Student: The target is an acyltransferase from Pseudoprevotella muciniphila, or possibly one domain of it.

Target sequence: MRCRIDYSGGLEIGQGTHIAWGTYIITHTHGYDHNNAPEPCPLRIGKNVFIGAKVIITPNVATIGDNAMIGTGSVVTKDVPENAVVAGNPARIIKYRELS

The starting design, an 84-residue minibinder: STFELIINPRKNKPLKENQTFLSEFGKSFPLDLSKAKMSKDPKKVEKSVRDVLKNNKDVLSVTVEDDDEDPDDLEIFIIFKDEQ

A model of the two together, with the target as the first chain:
Amino acid sequence: MRCRIDYSGGLEIGQGTHIAWGTYIITHTHGYDHNNAPEPCPLRIGKNVFIGAKVIITPNVATIGDNAMIGTGSVVTKDVPENAVVAGNPARIIKYRELS
Amino acid sequence: STFELIINPRKNKPLKENQTFLSEFGKSFPLDLSKAKMSKDPKKVEKSVRDVLKNNKDVLSVTVEDDDEDPDDLEIFIIFKDEQ
Repeated sequence: MRCRIDYSGGLEIGQGTHIAWGTYIITHTHGYDHNNAPEPCPLRIGKNVFIGAKVIITPNVATIGDNAMIGTGSVVTKDVPENAVVAGNPARIIKYRELS
Repeated sequence: STFELIINPRKNKPLKENQTFLSEFGKSFPLDLSKAKMSKDPKKVEKSVRDVLKNNKDVLSVTVEDDDEDPDDLEIFIIFKDEQ
């Protein structure tokens, strides 16, 4: 099984973050014509984020906040707030984590 | 069994890779590439990544190539030994 992590458009990942198998993170786009030069879509992923298996993080997501959880099989198309639990295609907020 | 990690960094940009990957068998692969030296030469990058990972007994291979789609990018392929 594989992960594909695209740093080409700018990617920072905070300490303690875990990324499960089959996950693809995309940080660039060619618009609607693949002959275009790639355009960076920088992404910051916070600390202690859990990214489930077979997740796709599409271009133009700018932030995934600290302590967020992304459910297995999710397609993330929008920023994820800190402490949010998201799932689905497209991913939607299910709840917020309760942290001690 | 194997776990493959593909990383697409920009040439000459620092790679701030320091997180843990989880396999389908529940094995954890902590990875820190923050000390790898990026350059325009895939062979120099390959040597640097191999050196950074030399004491990681789960790493089976490291290959670095120019990216097929973008000449300013690299592809770093890391294959890990995984559980069955």

Where is the site?

Tutor: It centres on two stretches of the target, M1 to S8 and I13 to W21, which pair with the binder's first and second strands through backbone hydrogen bonds. All structures and binding effects here are computed, not measured.

Student: Is the D73→L mutant predicted to improve on the starting design?

Tutor: No, they are roughly equal. In a binder loop, D73 only grazes target S8, whereas leucine packs against it. Binder T2 and F3 gain some contacts while F3 loses others, so the changes may cancel. The starting design remains the parent sequence, the one we build on.

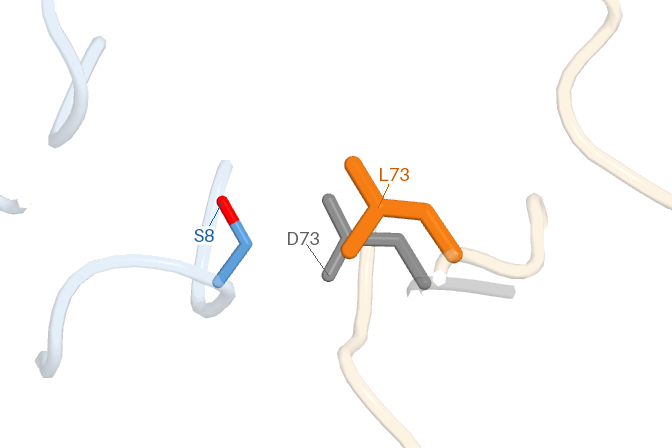
D73→L beside target S8, with the old side chain gray, the new one orange and target residues blue. Only one of the repeated predictions is pictured each time, with dashes for its possible hydrogen bonds; some don't hold up in repeat predictions, and the text doesn't count them.

Student: Does binding get worse or better with E4→M/E24→F?

Tutor: Far worse, most likely. In the parent sequence, E4 forms a salt bridge with target R2, and E24 rests against target M1 and W21. The mutant replaces both acids with hydrophobic groups and cannot be placed reliably, so neither substitution can be singled out.

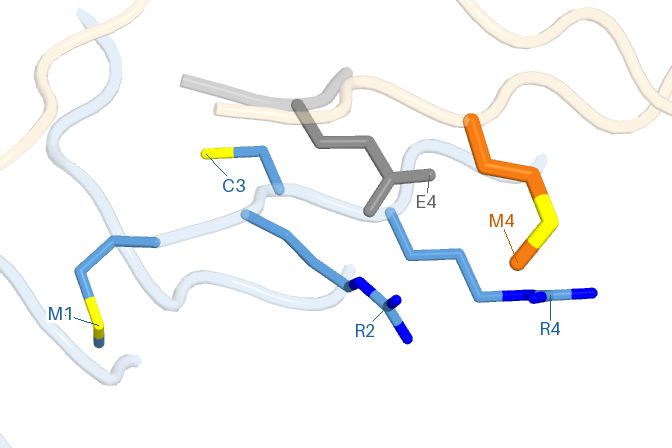
E4→M laid onto the parent's pose, with target M1, R2, C3 and R4.

Student: Say what N8→R/L22→I does to the interaction.

Tutor: It is predicted to tighten it, and this becomes the parent sequence. On the first strand, binder N8 hydrogen-bonds to target R4. Arginine instead makes a salt bridge with target D6 and hydrogen bonds to S8 and H28. On the second, isoleucine keeps leucine's packing against target H18 and A20 but loses F50. The new polar contacts may help, though the substitutions are not tested separately.

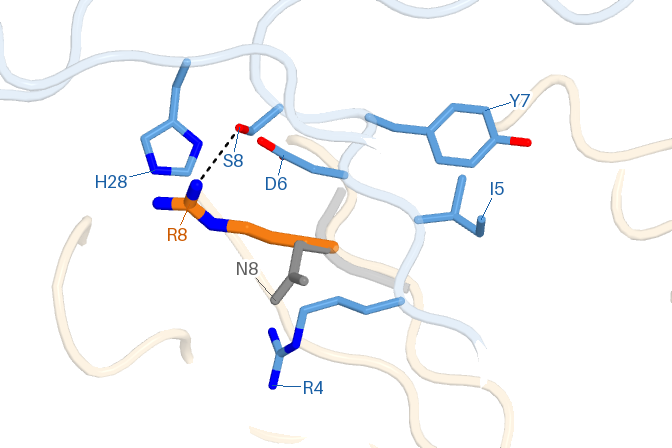
N8→R with target R4, I5, D6, Y7, S8 and H28.

Student: Say whether D70→K raises binding.

Tutor: It doesn't; it lowers predicted binding. Either loop residue touches target P38, but binder R8 loses its links to target D6 and H28 and sits near the positive R4. The added positive charge may be displacing that binder arginine.

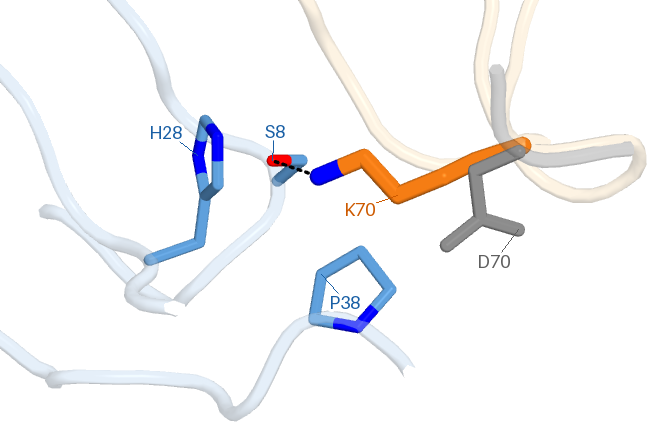
D70→K with target S8, H28 and P38.

Student: T2→I/F3→L: keep or toss?

Tutor: Toss; modelled binding worsens. Binder position 2 gains a backbone hydrogen bond to target M1. However, binder F3 spans target M1, R2, C3 and W21, and leucine reaches only M1. Losing the broad ring is a plausible cause, but it is not isolated.

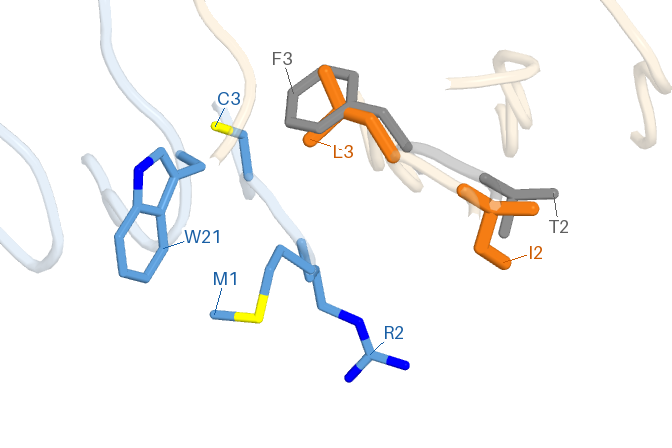
T2→I/F3→L with target M1, R2, C3 and W21.

Student: Does L5→V improve complementarity at the interface?

Tutor: Yes, predicted binding improves greatly, and the substitution joins the parent sequence. Leucine packs against target C3, which valine hardly reaches. Binder I7 gains contact with target I5, while binder T20 loses a backbone bond to target T17. Valine's preference for strands may help, but the contacts don't explain so large a gain.

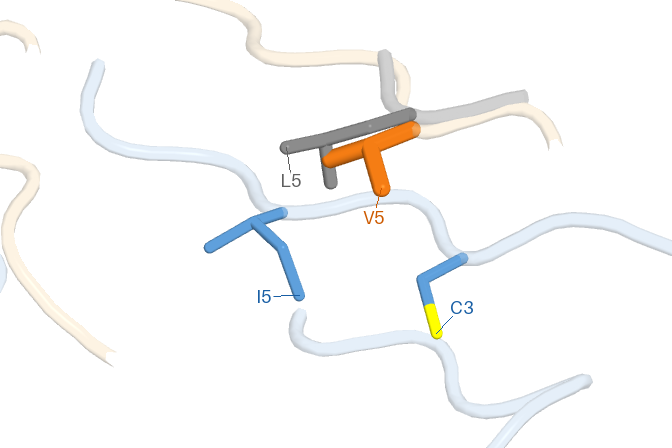
L5→V with target C3 and I5.

Student: Is E4→N predicted to improve on the parent sequence?

Tutor: No, it is a large step backward. Asparagine keeps the backbone bonds to target M1 and C3 but, being neutral, loses the salt bridge to R2. Binder L15 also leaves target Y7. This suggests that the charge matters beyond strand pairing.

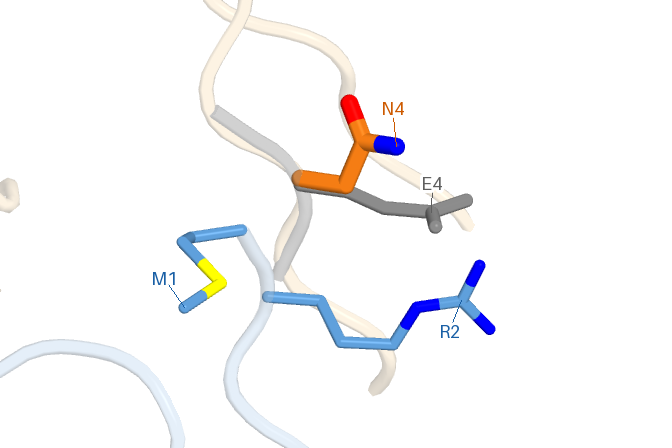
E4→N with target M1 and R2.

Student: Is binding worse or better with T20→L?

Tutor: Much worse, by prediction. Threonine lies against target H18 and makes a backbone bond to I19. Leucine gives up both for target I13, and binder Q19 and F21 lose contacts too. The second strand seems to shift, perhaps because leucine is bulkier and less suited to strands.

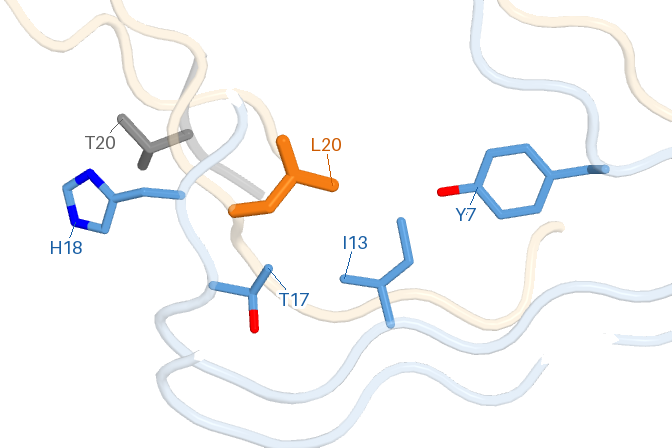
T20→L with target Y7, I13, T17 and H18.

Student: What does S23→I do to the interaction?

Tutor: It loosens it sharply in the model. Serine just brushes target W21, and isoleucine just brushes I5 and I19. Yet binder I22 gains a backbone bond to target T17, and binder E17 loses target Y7. The larger side chain apparently changes how the strands line up.

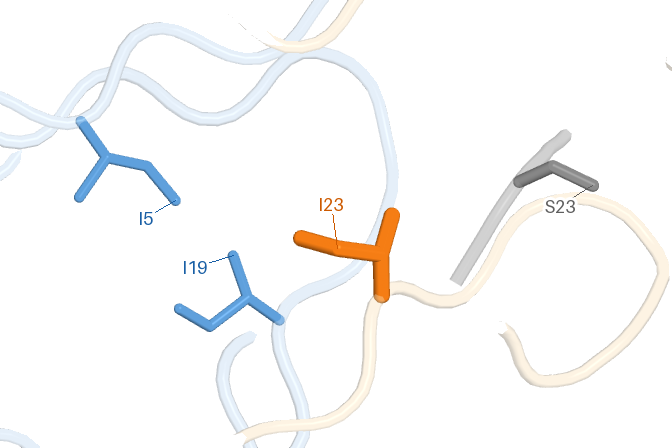
S23→I with target I5 and I19, the old binder laid onto the new pose.

Student: Does F21→V/E24→L raise binding?

Tutor: It doesn't; expected binding falls steeply. Binder F21 normally covers a hydrophobic patch of target C3, I5 and I19, while binder E24 meets target M1 and W21. Valine may be too small for the patch, but with paired substitutions and no trustworthy pose, the cause stays open.

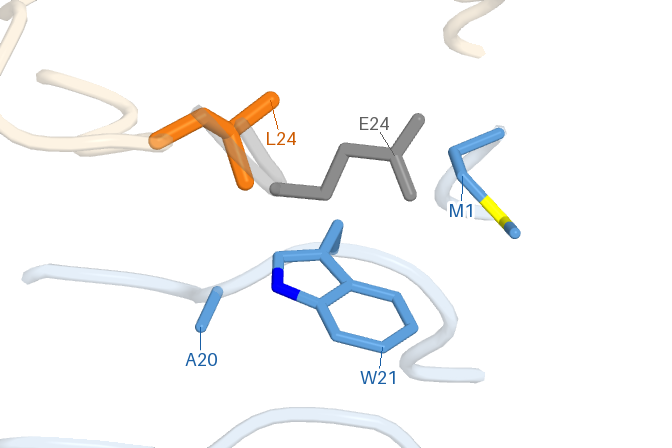
E24→L laid onto the parent's pose, with target M1, A20 and W21.

Student: E24→I: keep or toss, binding-wise?

Tutor: Toss; computed binding is far worse. No dependable pose emerges to show what replaces glutamate's contacts with target M1 and W21. Every mutant with a hydrophobic residue here fares badly, and this one isolates the position, so the loop may need glutamate's charge or flexibility.

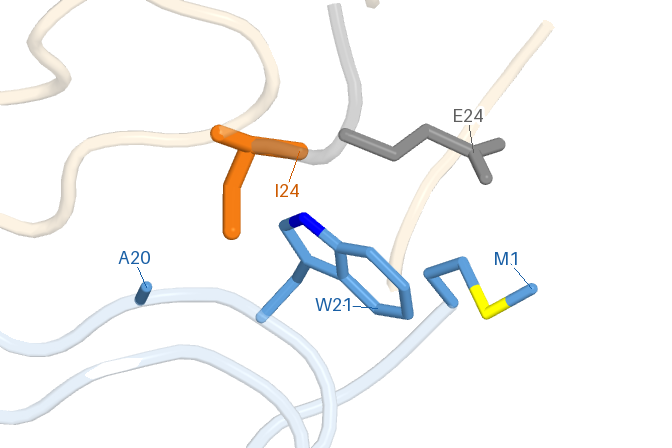
E24→I laid onto the parent's pose, with target M1, A20 and W21.

Student: Does E17→L improve the fit to the target?

Tutor: Yes, predicted binding improves, giving a new parent sequence. Glutamate both hydrogen-bonds to target Y7 and packs against it, whereas leucine only packs. Binder Q19 also loses its bond to that tyrosine, and binder R8 its salt bridge to target D6. A nonpolar neighbour for the ring may outweigh those losses.

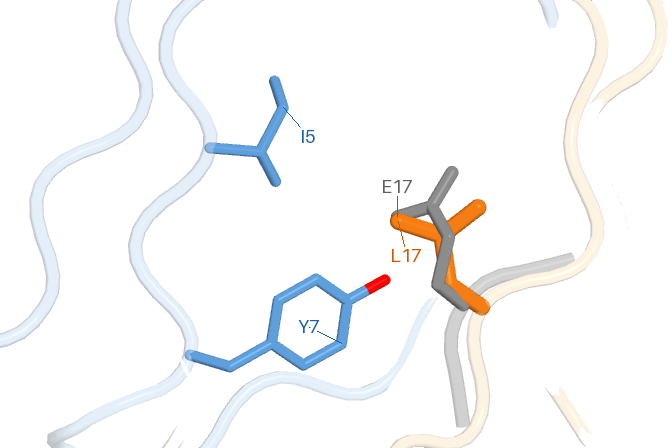
E17→L with target I5 and Y7.

Student: Is L15→F expected to be an improvement?

Tutor: No, it is about level, so leucine stays. Both loop residues lean on target Y7. Binder K16 gains a hydrogen bond to that tyrosine while binder R8 loses packing against target S8, with no evident net benefit.

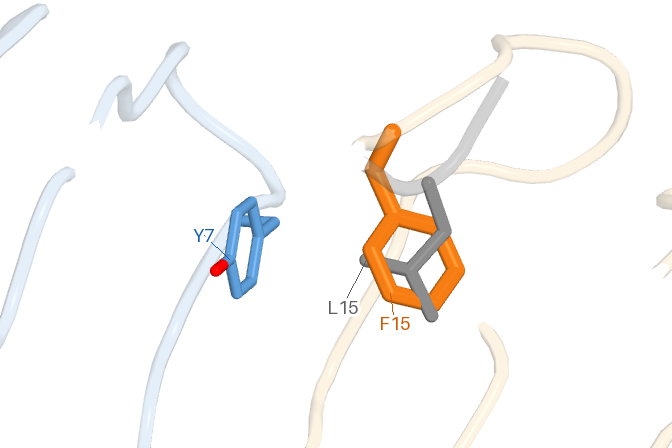
L15→F with target Y7.

Student: Does I6→R make binding worse or better?

Tutor: Worse, most likely. Isoleucine lies against target R2 and R4. Arginine preserves the backbone bonds but loses the R2 contact and brings positive charge close to R4, which probably repels it.

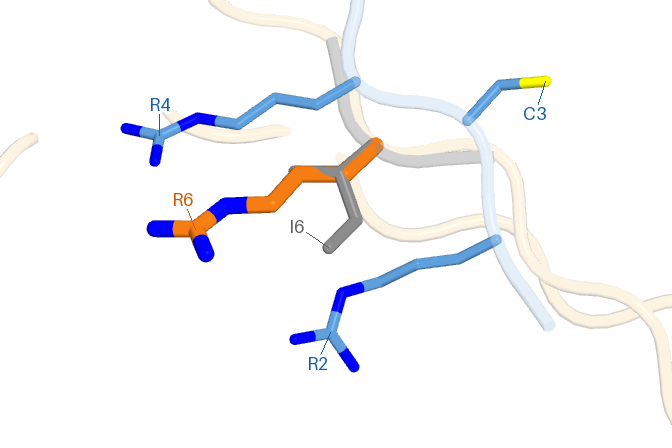
I6→R with target R2, C3 and R4.

Student: Say what E4→D/Q19→M does to the interaction.

Tutor: It loosens the modelled interaction. Aspartate retains the salt bridge to target R2. Methionine adds packing against target I19 but cannot make glutamine's hydrogen bonds to the backbone of target I13 and G14. Either the shorter acid or the lost bonds could be responsible.

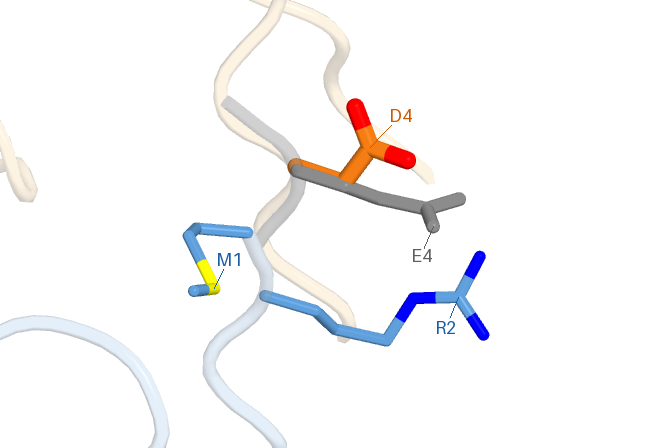
E4→D with target M1 and R2.

Student: Say whether L17→W/F21→W raises binding.

Tutor: It doesn't; predicted binding drops a long way. Tryptophan at binder position 17 extends beyond target Y7 to I5 and I13. The one at binder position 21 trades packing against target C3, I5 and I19 for H18 and backbone bonds to T17 and I19. The added bulk may pull the second strand off the hydrophobic patch, though neither substitution is isolated.

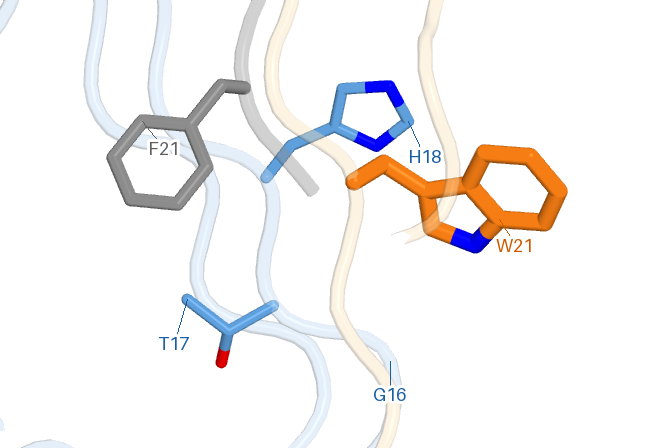
F21→W with target G16, T17 and H18, the old binder laid onto the new pose.

Student: Which design comes out best overall?

Tutor: The one carrying L5→V/N8→R/E17→L/L22→I. Its interface is confidently modelled, and it is predicted to bind far better than the start.

Its sequence: STFEVIIRPRKNKPLKLNQTFISEFGKSFPLDLSKAKMSKDPKKVEKSVRDVLKNNKDVLSVTVEDDDEDPDDLEIFIIFKDEQ

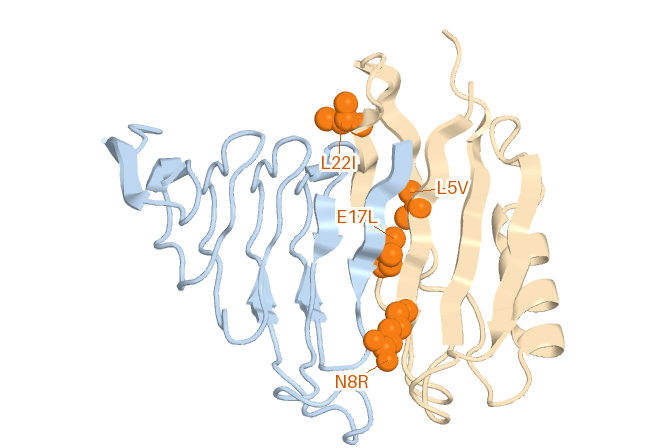
The final complex, target pale blue and binder pale orange, with side chains that differ from the start as orange spheres.

Student: What does this target want from a binder?

Tutor: The predictions favor two strands paired with the target's backbone. On the binder's first strand, they favor glutamate at 4 for target R2, compact valine at 5 and nonpolar isoleucine at 6. On the second, they favor small polar residues at 20 and 23. In the binder's loops, leucine at 17 suits target Y7, and E24 and D70 are worth keeping.

Paired substitutions give more tentative support to binder F3 and F21 for hydrophobic packing, R8 and Q19 for hydrogen bonds, and I22 against target H18 and A20.

The predictions argue against positive charge at binder positions 6 and 70, removing the acid at 4, and bulky hydrophobic residues at 20, 23 or 24.